# Antibody recognition of the thioredoxin domain of Arabidopsis 5'-adenylylsulfate reductase 1

Target sequence: SAVADIFKSENLVTLSRQGIENLMKLENRKEPWIVVLYAPWCPFCQAMEASYDELADKLAGSGIKVAKFRADGDQKEFAKQELQLGSFPTILVFPKNSSRPIKYPSEKRDVESLTSFLNLVR

Starting antibody Fv: VH: QVQLVQSGAEVKKPGASVKVSCKASGYTFRLYIMHWVRQAPGQGLEWMGWIKPYNGRTNYAQKVQGRVTMTADTSTSTAYMDLRSLRSDDTAVYYCARLEQPTLRFVWGQGTTVTVSS VL: DIVMTQTPLSLSVTPGQPASISCKSSQSLVDDLGGTYLYWYLQKPGQPPQLLIYEVSKRASGVPDRFSGSGSGTDFTLKISRVEAEDVGIYYCMQISDRSTTFGQGTKVEIK

The two are predicted to dock like this:
């Protein structure tokens, strides 16, 4: 049967392809964004769901946007070519005042590790 | 240090139920998927299912679907596996196992022996 | 559920000699990006299983380089280049998917 979607926090922004393309064009954006490129069938994505939802809830109202972009199927080639997708999940940070994302380099996906990286690059 | 401490051994008759507990410490319980795996005497490992403690979602192996209920109590950091309508071939050591990132390796409990005999 | 079939089910090996274990899945384990969630575990007597190889060929931390994994699609192999006494136990392949986790039957490795 069809795989249910993941990352369900009300504080997450669900990005369309157009939405993430718009992020890549904005150079004077004041809000940093963190975006997970995911597939709901991927066990690594499944394993991080709780932590990423908690991150979104903790950062609500902070001025940091927490988002998800489903990058399998029809979006796979776009994500590989434009978003540095090599494996699921891939986590990108768009720092304030920058149109260029920074790929999160660690395989640690807990709230503390993600928050530390955000504080370093935001 | 991550620890998973399971409830003690159980002896049951066919048709009964068993509920095995798994108390977690050393990590934030709600954030990690908990798996249950069993091993019959002289046999290999058999996955039974998983639970996501933060939202209560479960996924059960087809072989035990309909007879198993997995639950989690985040206030006590304890996962439970309840297996009903026991048969003699349910005799096994039952393990809880926490899925660790990034390798998706298991951190295992000590095991709970369940013996089903008439 | 995806069925994992191991061969052989037992091996008796002279110390220092190689060993090879095969694992076959009932369907492809390759995802849309070429990732494959195939693992090898060793269960030593009286111990819970310990990870040797993740994602087909990646050695877990602390695992000696005499252990190697290979394969793709539905056919996977674990090789031990020189079996040592400490390598005795039951070896399992395992797959992880969003729907299930399944293990092979196990391969018991003994020293002659």
């Amino acid at each position: 049967s069809a795989v249910a979607d993941i990352f369900k926090s009300e504080n997450l922004v669900t990005l369309s392809r157009q939405g993430i393309e718009n992020l890549m064009k904005l150079e004077n954006r004041k809000e940093p964004w963190i975006v997970v490129l995911y597939a709901p069938w991927c066990p690594f994505c499944q394993a991080m769901e709780a932590s990423y939802d908690e991150l979104a809830d903790k950062l609500a109202g902070s001025g940091i946007k927490v988002a998800k972009f489903r990058a399998d199927g029809d979006q796979k080639e776009f994500a590989k070519q434009e978003l540095q997708l090599g494996s699921f999940p891939t986590i990108l940070v768009f720092p304030k005042n920058s149109s260029r994302p920074i790929k999160y380099p660690s395989e640690k996906r807990d709230v503390e590790s993600l928050t530390s990286f955000l504080n370093l690059v935001r | 240090q991550v620890q998973l401490v399971q409830s003690g051994a159980e002896v049951k008759k066919p048709g009964a139920s068993v509920k095995v507990s798994c108390k977690a410490s050393g990590y934030t319980f709600r954030l990690y998927i908990m798996h249950w795996v069993r091993q019959a005497p002289g046999q290999g490992l058999e996955w039974m299912g998983w639970i996501k403690p933060y939202n209560g979602r479960t996924n059960y192996a087809q072989k035990v679907q309909g007879r198993v209920t997995m639950t989690a109590d985040t206030s006590t950091s304890t996962a439970y596996m309840d297996l009903r309508s026991l048969r003699s071939d349910d005799t096994a050591v039952y393990y809880c196992a926490r899925l660790e990132q990034p390798t998706l390796r298991f951190v295992w409990g000590q095991g709970t022996t369940v013996t089903v005999s008439s | 559920d995806i069925v994992m079939t191991q061969t052989p089910l037992s091996l008796s090996v002279t110390p220092g000699q190689p060993a090879s274990i095969s694992c076959k899945s009932s369907q492809s384990l390759v995802d849309d990006l070429g990732g494959t969630y195939l693992y090898w575990y060793l269960q030593k007597p009286g111990q819970p299983p310990q990870l040797l190889i993740y994602e087909v060929s990646k050695r877990a931390s602390g695992v000696p380089d005499r252990f190697s994994g290979s394969g793709s699609g539905t056919d996977f192999t674990l090789k031990i280049s020189r079996v040592e006494a400490e390598d005795v136990g039951i070896y399992y392949c395992m797959q992880i998917s969003d729907r299930s986790t399944t293990f092979g039957q196990g391969t018991k490795v003994e020293i002659k």

The target is the thioredoxin domain of chloroplastic 5'-adenylylsulfate reductase 1 from *Arabidopsis thaliana*. The site runs from a hydrophobic patch at Trp41, Pro43 and Phe44 along a helical stretch bearing Glu49 and Glu54. It also includes Lys76, Lys80, the segment from Leu85 to Phe88, and the loop around Glu107.

Antibody residues carry the prefix HC (heavy chain) or LC (light chain) and are numbered sequentially along each chain; unprefixed residues belong to the target. All structures and binding effects described here come from computation, not measurement. Each mutant is made from, and compared with, the best design so far, called the incumbent.

## Heavy-chain loops at the target helix and Glu107

The first mutant, HC Gln101Phe, replaces a CDR-H3 glutamine that rests against Ala47 and hydrogen-bonds to its backbone. This variant is predicted to be a weaker binder than the incumbent. It cannot be placed reliably on the target, so the reason is an inference: a phenyl ring cannot supply the amide's hydrogen bond.

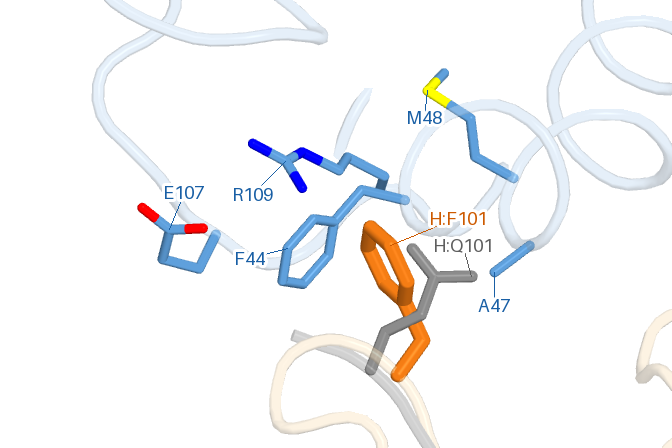
HC Gln101Phe near Phe44, Ala47 and Met48, with the old side chain gray, the new one orange and target residues blue. Here and below, any dashes link polar atoms that lie close in one sampled model; some don't hold up in repeat predictions, and the text doesn't count them.

HC Pro102Ala alters the next residue, which lies against Glu107. The predicted outlook for binding is strongly positive, and the mutant becomes the incumbent. Alanine keeps the Glu107 contact, HC Gln101 gains a hydrogen bond to Ser51, and LC Asp98 leaves Val3. Removing the proline ring may free the loop to position the neighbouring glutamine better.

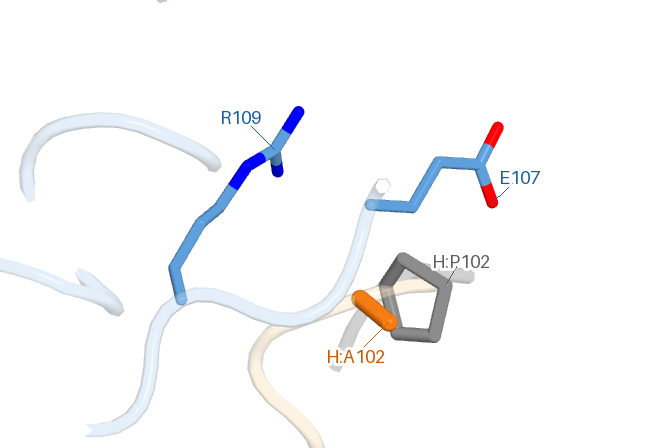
HC Pro102Ala beside target Glu107 and Arg109.

In CDR-H2, HC Lys52Tyr replaces a lysine that forms a salt bridge with Glu49. Binding is expected to deteriorate sharply. No dependable pose emerges, but a neutral, bulky ring is probably a poor substitute for a flexible cation on this acidic face.

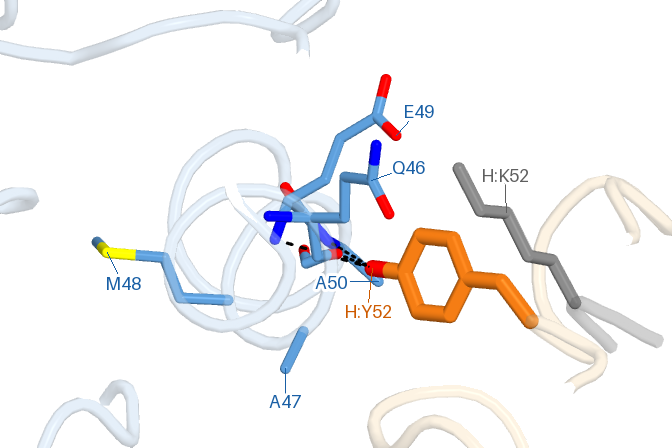
HC Lys52Tyr with target residues Gln46 to Ala50.

## CDR-L3 near Trp41

LC Asp98Arg reverses the charge of a residue lying against Trp41. The computed effect on binding is a large reduction. Arginine reaches Val3 and Gln46 instead, and LC Tyr37 picks up Trp41, but LC Leu33 loses Leu85 and Ser87. The longer side chain may shift the light chain, costing more than its new contacts return.

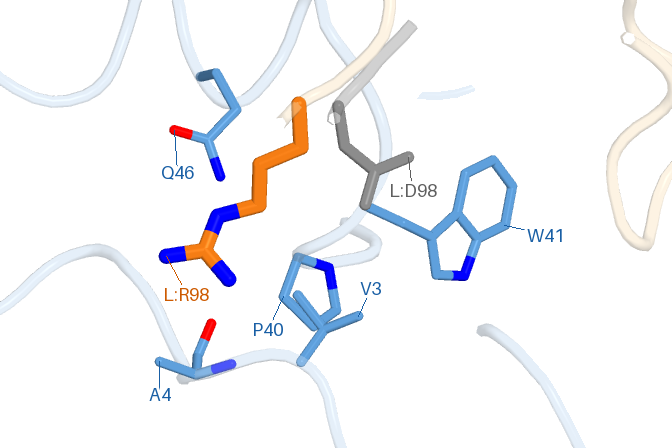
LC Asp98Arg among target Val3, Trp41 and Gln46.

LC Ser97Phe enlarges a residue that only grazes Pro43. It produces slightly tighter predicted binding and joins HC Pro102Ala in the incumbent. The phenylalanine has no persistent target contact. LC Arg99 now meets Val3 and Gln46, LC Asp32 trades Trp41 for Lys76, and LC Asp98 leaves Trp41, so any benefit is probably indirect.

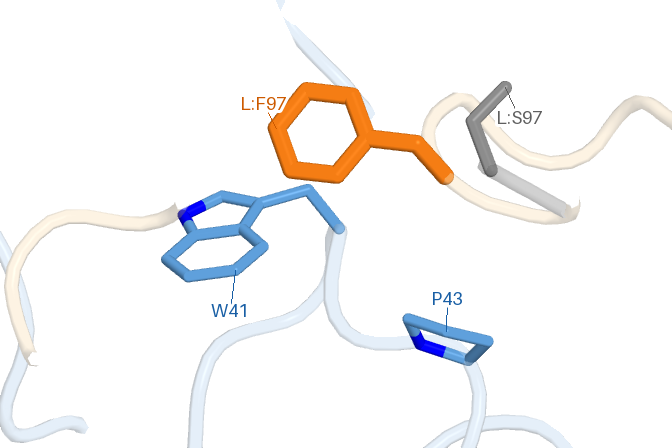
LC Ser97Phe with target Trp41 and Pro43.

LC Asp98Tyr changes an aspartate that now lacks a stable target partner. This variant is modelled as a slightly weaker binder. Tyrosine brushes Trp41, LC Phe97 gains Trp41 and LC Tyr37 gains Cys42, but HC Tyr54 loses Glu49 and LC Arg99 loses Gln46. As with arginine, a larger residue here seems to unsettle contacts elsewhere.

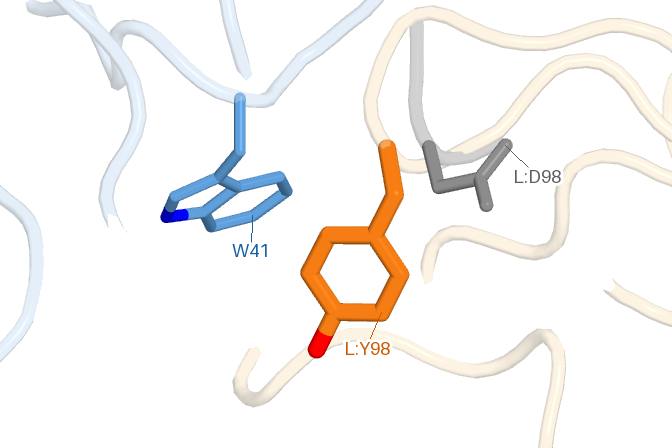
LC Asp98Tyr beside target Trp41.

## The helix face from Ala47 to Ser51

HC Gln101Phe recurs in the current background, where the glutamine touches Ala47 and hydrogen-bonds to Ser51. The predicted outlook is strongly negative. The ring contacts Ala47, Ser51, Arg109 and Asp110, but the hydrogen bond is gone, HC Leu31 loses Glu54, and LC Arg99 loses Gln46. Both attempts suggest that this largely polar niche suits an amide better than aromatic bulk.

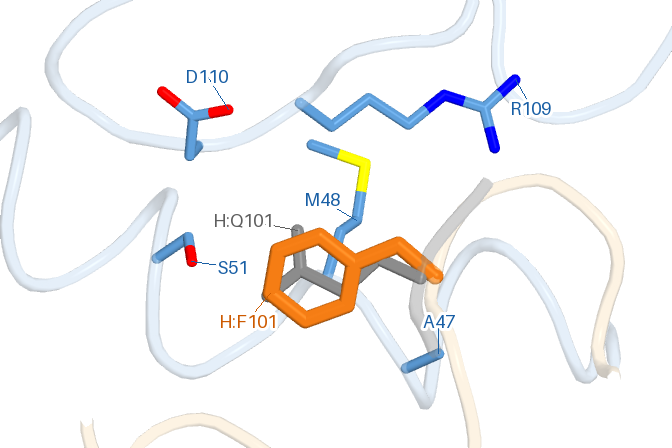
HC Gln101Phe among target Ala47, Ser51, Arg109 and Asp110.

HC Tyr54Phe removes the hydroxyl from a residue that hydrogen-bonds to Glu49 and lies over Glu49 and Ala50. Predicted binding persists essentially unchanged, and the incumbent stays. The ring keeps its packing, while HC Arg57 and HC Gln101 gain hydrogen bonds to the backbones of Asp5 and Ala47, respectively. The hydroxyl appears either dispensable or compensated.

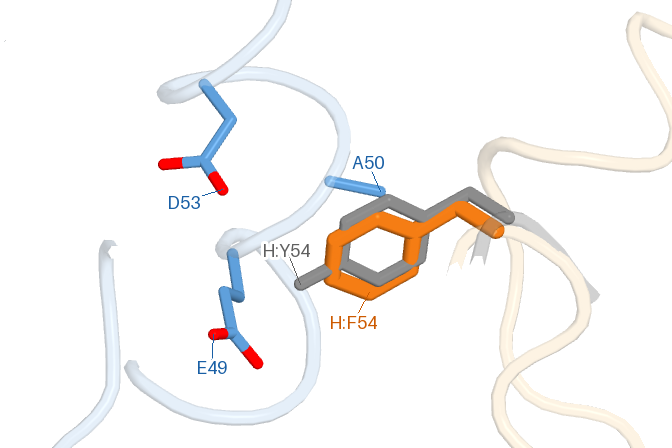
HC Tyr54Phe with target Glu49, Ala50 and Asp53.

## Charged residues around the site

In CDR-L1, LC Asp32Leu replaces an aspartate that contacts Lys76. The computed effect is a large reduction in binding. The mutant's placement is too uncertain to read contacts from, though a carboxylate plausibly suits the nearby lysine better than a hydrocarbon does.

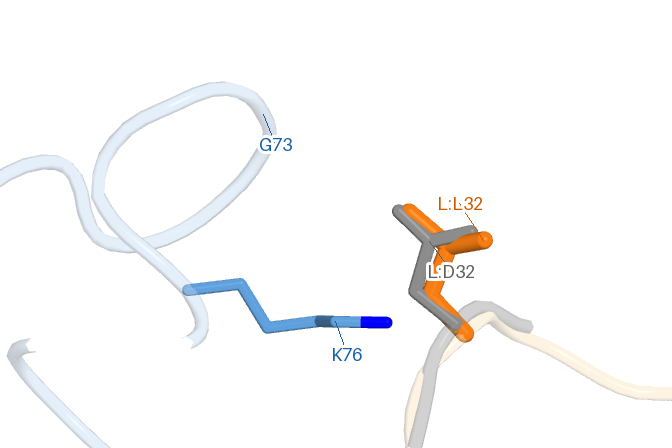
LC Asp32Leu near target Gly73 and Lys76.

HC Ala102Pro restores the original proline where alanine touches Glu107. It produces much weaker predicted binding. The Glu107 contact survives, but HC Gln101 exchanges its Ser51 hydrogen bond for bonds to Arg109 and the Ala47 backbone. HC Leu104 also loses Pro43, and LC Asp32 moves from Lys76 to Trp41. The reversal supports the inference that alanine acts through loop geometry.

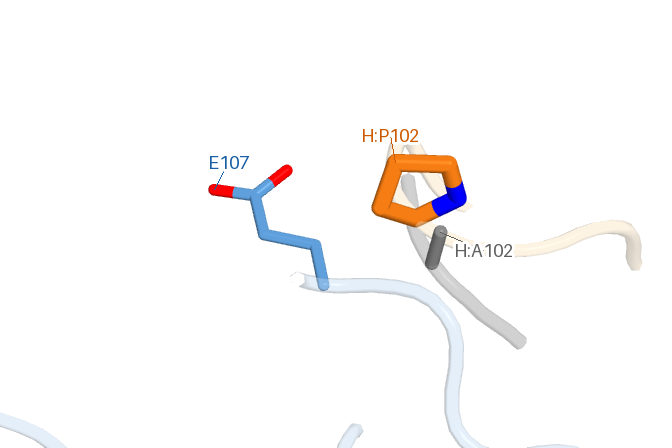
HC Ala102Pro beside target Glu107.

HC Arg30Met replaces the CDR-H1 arginine that forms a salt bridge with Glu54. Binding is expected to deteriorate greatly. Methionine only skims Ala50 and Glu54, and HC Leu31 loses Glu54 as well. HC Gln101 gains a bond to the Ala47 backbone, and LC Asp32 shifts from Lys76 to Trp41. Since methionine is also long and flexible, the missing charge is the likely cause.

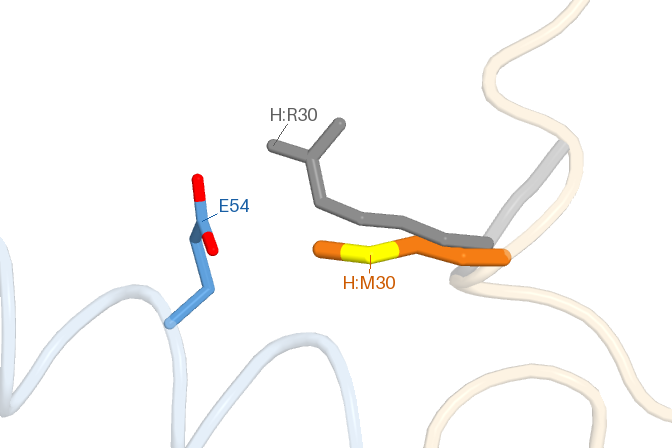
HC Arg30Met beside target Glu54.

## CDR-L1 on the hydrophobic patch

LC Asp31Val changes a residue resting on Trp41. The variant is predicted to bind more weakly than the incumbent. Valine retains Trp41, LC Asp32 gains salt bridges to Lys76 and Lys80, and LC Leu33 forms a backbone hydrogen bond with Phe88. However, LC Leu33 loses Ser87, and LC Arg99 loses Val3 and Gln46. These mixed changes do not clearly explain the result.

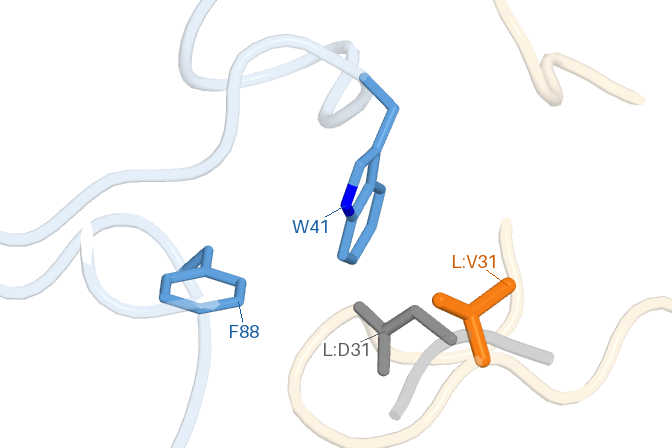
LC Asp31Val with target Trp41 and Phe88.

LC Tyr37Glu replaces a ring that covers Pro43 and Phe44. The computed outlook is strongly negative. No reliable complex is obtained; presumably a carboxylate both forfeits the aromatic packing and is costly to bury against nonpolar residues.

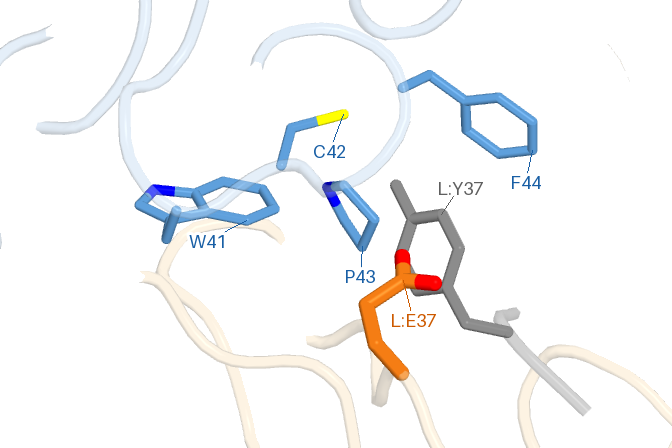
LC Tyr37Glu with target residues Trp41 to Phe44.

## Positions at the margin of the interface

HC Phe106Leu alters a CDR-H3 residue with no lasting target contact. The predicted effect on binding is an improvement, and the mutation is carried forward. Leucine makes no stable contact either, and the other contacts are unchanged, so they offer no explanation. Better seating of the loop within the antibody is one possibility.

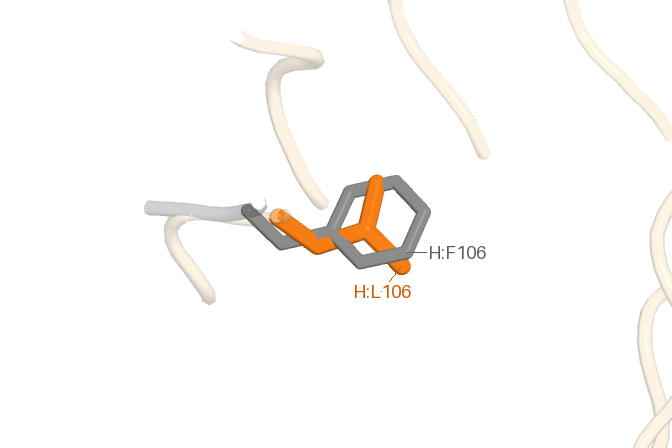
HC Phe106Leu, with no target residue close enough to be drawn.

HC Trp50Asn shrinks a CDR-H2 residue in marginal contact with Gln46. Binding is expected to deteriorate. Asparagine has no persistent target partner, and although the backbone of HC Gln101 gains a bond to Arg109, HC Lys52 loses its hydrogen bond to Gln46. LC Asp32 also leaves Lys76, and LC Leu33 leaves Lys80. The tryptophan may support the loops that do make contact.

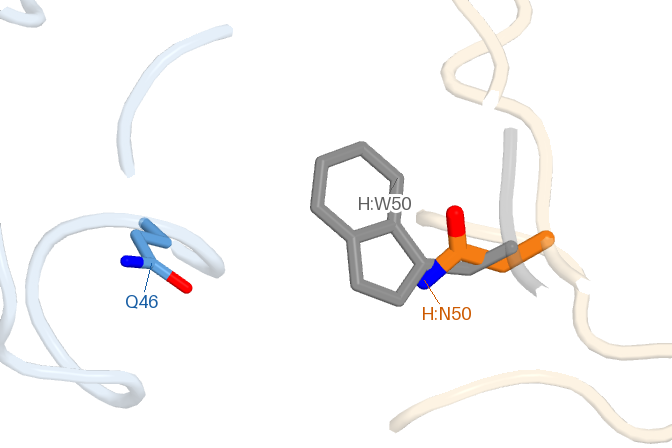
HC Trp50Asn near target Gln46.

LC Phe97Ser restores serine where phenylalanine has no stable hold on the target. Predicted binding is about unaltered, so the incumbent keeps phenylalanine. Serine again grazes Pro43, LC Asp32 forms a salt bridge with Lys76, and LC Lys58 forms one with Glu107. Against this, LC Glu55 approaches the like-charged Glu107 and LC Arg99 loses Val3. These changes may cancel, and they leave the earlier slight advantage of phenylalanine in doubt.

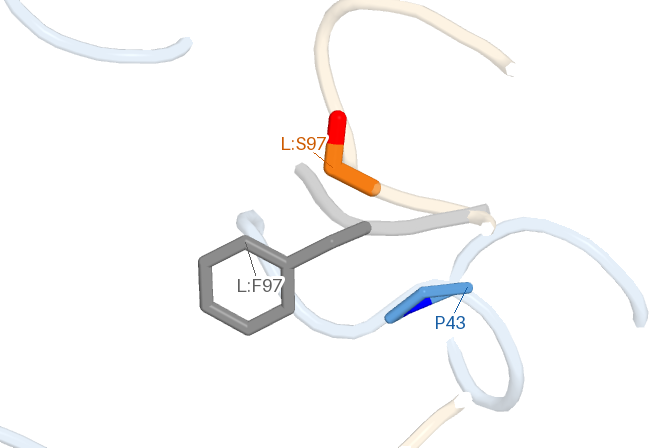
LC Phe97Ser near target Pro43.

## The interface as a whole

The best design is HC Pro102Ala + HC Phe106Leu + LC Ser97Phe. It is predicted to bind far better than the starting antibody, and its interface is modelled with confidence.

Final sequence: VH: QVQLVQSGAEVKKPGASVKVSCKASGYTFRLYIMHWVRQAPGQGLEWMGWIKPYNGRTNYAQKVQGRVTMTADTSTSTAYMDLRSLRSDDTAVYYCARLEQATLRLVWGQGTTVTVSS VL: DIVMTQTPLSLSVTPGQPASISCKSSQSLVDDLGGTYLYWYLQKPGQPPQLLIYEVSKRASGVPDRFSGSGSGTDFTLKISRVEAEDVGIYYCMQIFDRSTTFGQGTKVEIK

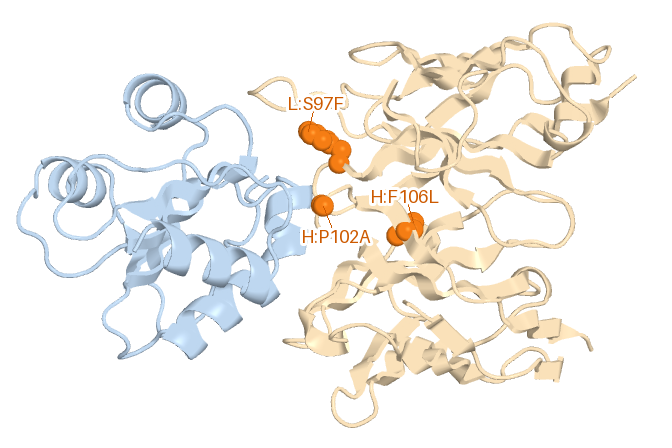
The final complex, with the target pale blue, the antibody pale orange and the side chains that differ from the start as orange spheres.

The predictions favor positive side chains facing the acidic helix, with HC Arg30 at Glu54 and HC Lys52 at Glu49, and a hydrogen-bonding amide at HC Gln101 beside Ala47 and Ser51. They favor an aromatic ring at LC Tyr37 over Pro43 and Phe44, and the retention of LC Asp31 by Trp41 and LC Asp32 by Lys76. HC Leu31, HC Leu104 and LC Leu33 add nonpolar packing, although no mutant tests them. At HC position 54, tyrosine and phenylalanine serve about equally.

Within CDR-H3, the predictions strongly prefer alanine to proline at HC position 102, and also prefer leucine to phenylalanine at HC position 106. They argue against removing the salt bridges to the helix, putting an acid in place of LC Tyr37, making LC Asp31 or LC Asp32 hydrophobic, enlarging HC Gln101 or LC Asp98, and shrinking HC Trp50. On this target, predicted binding appears to depend more on matched chemistry and loop geometry than on added contacts.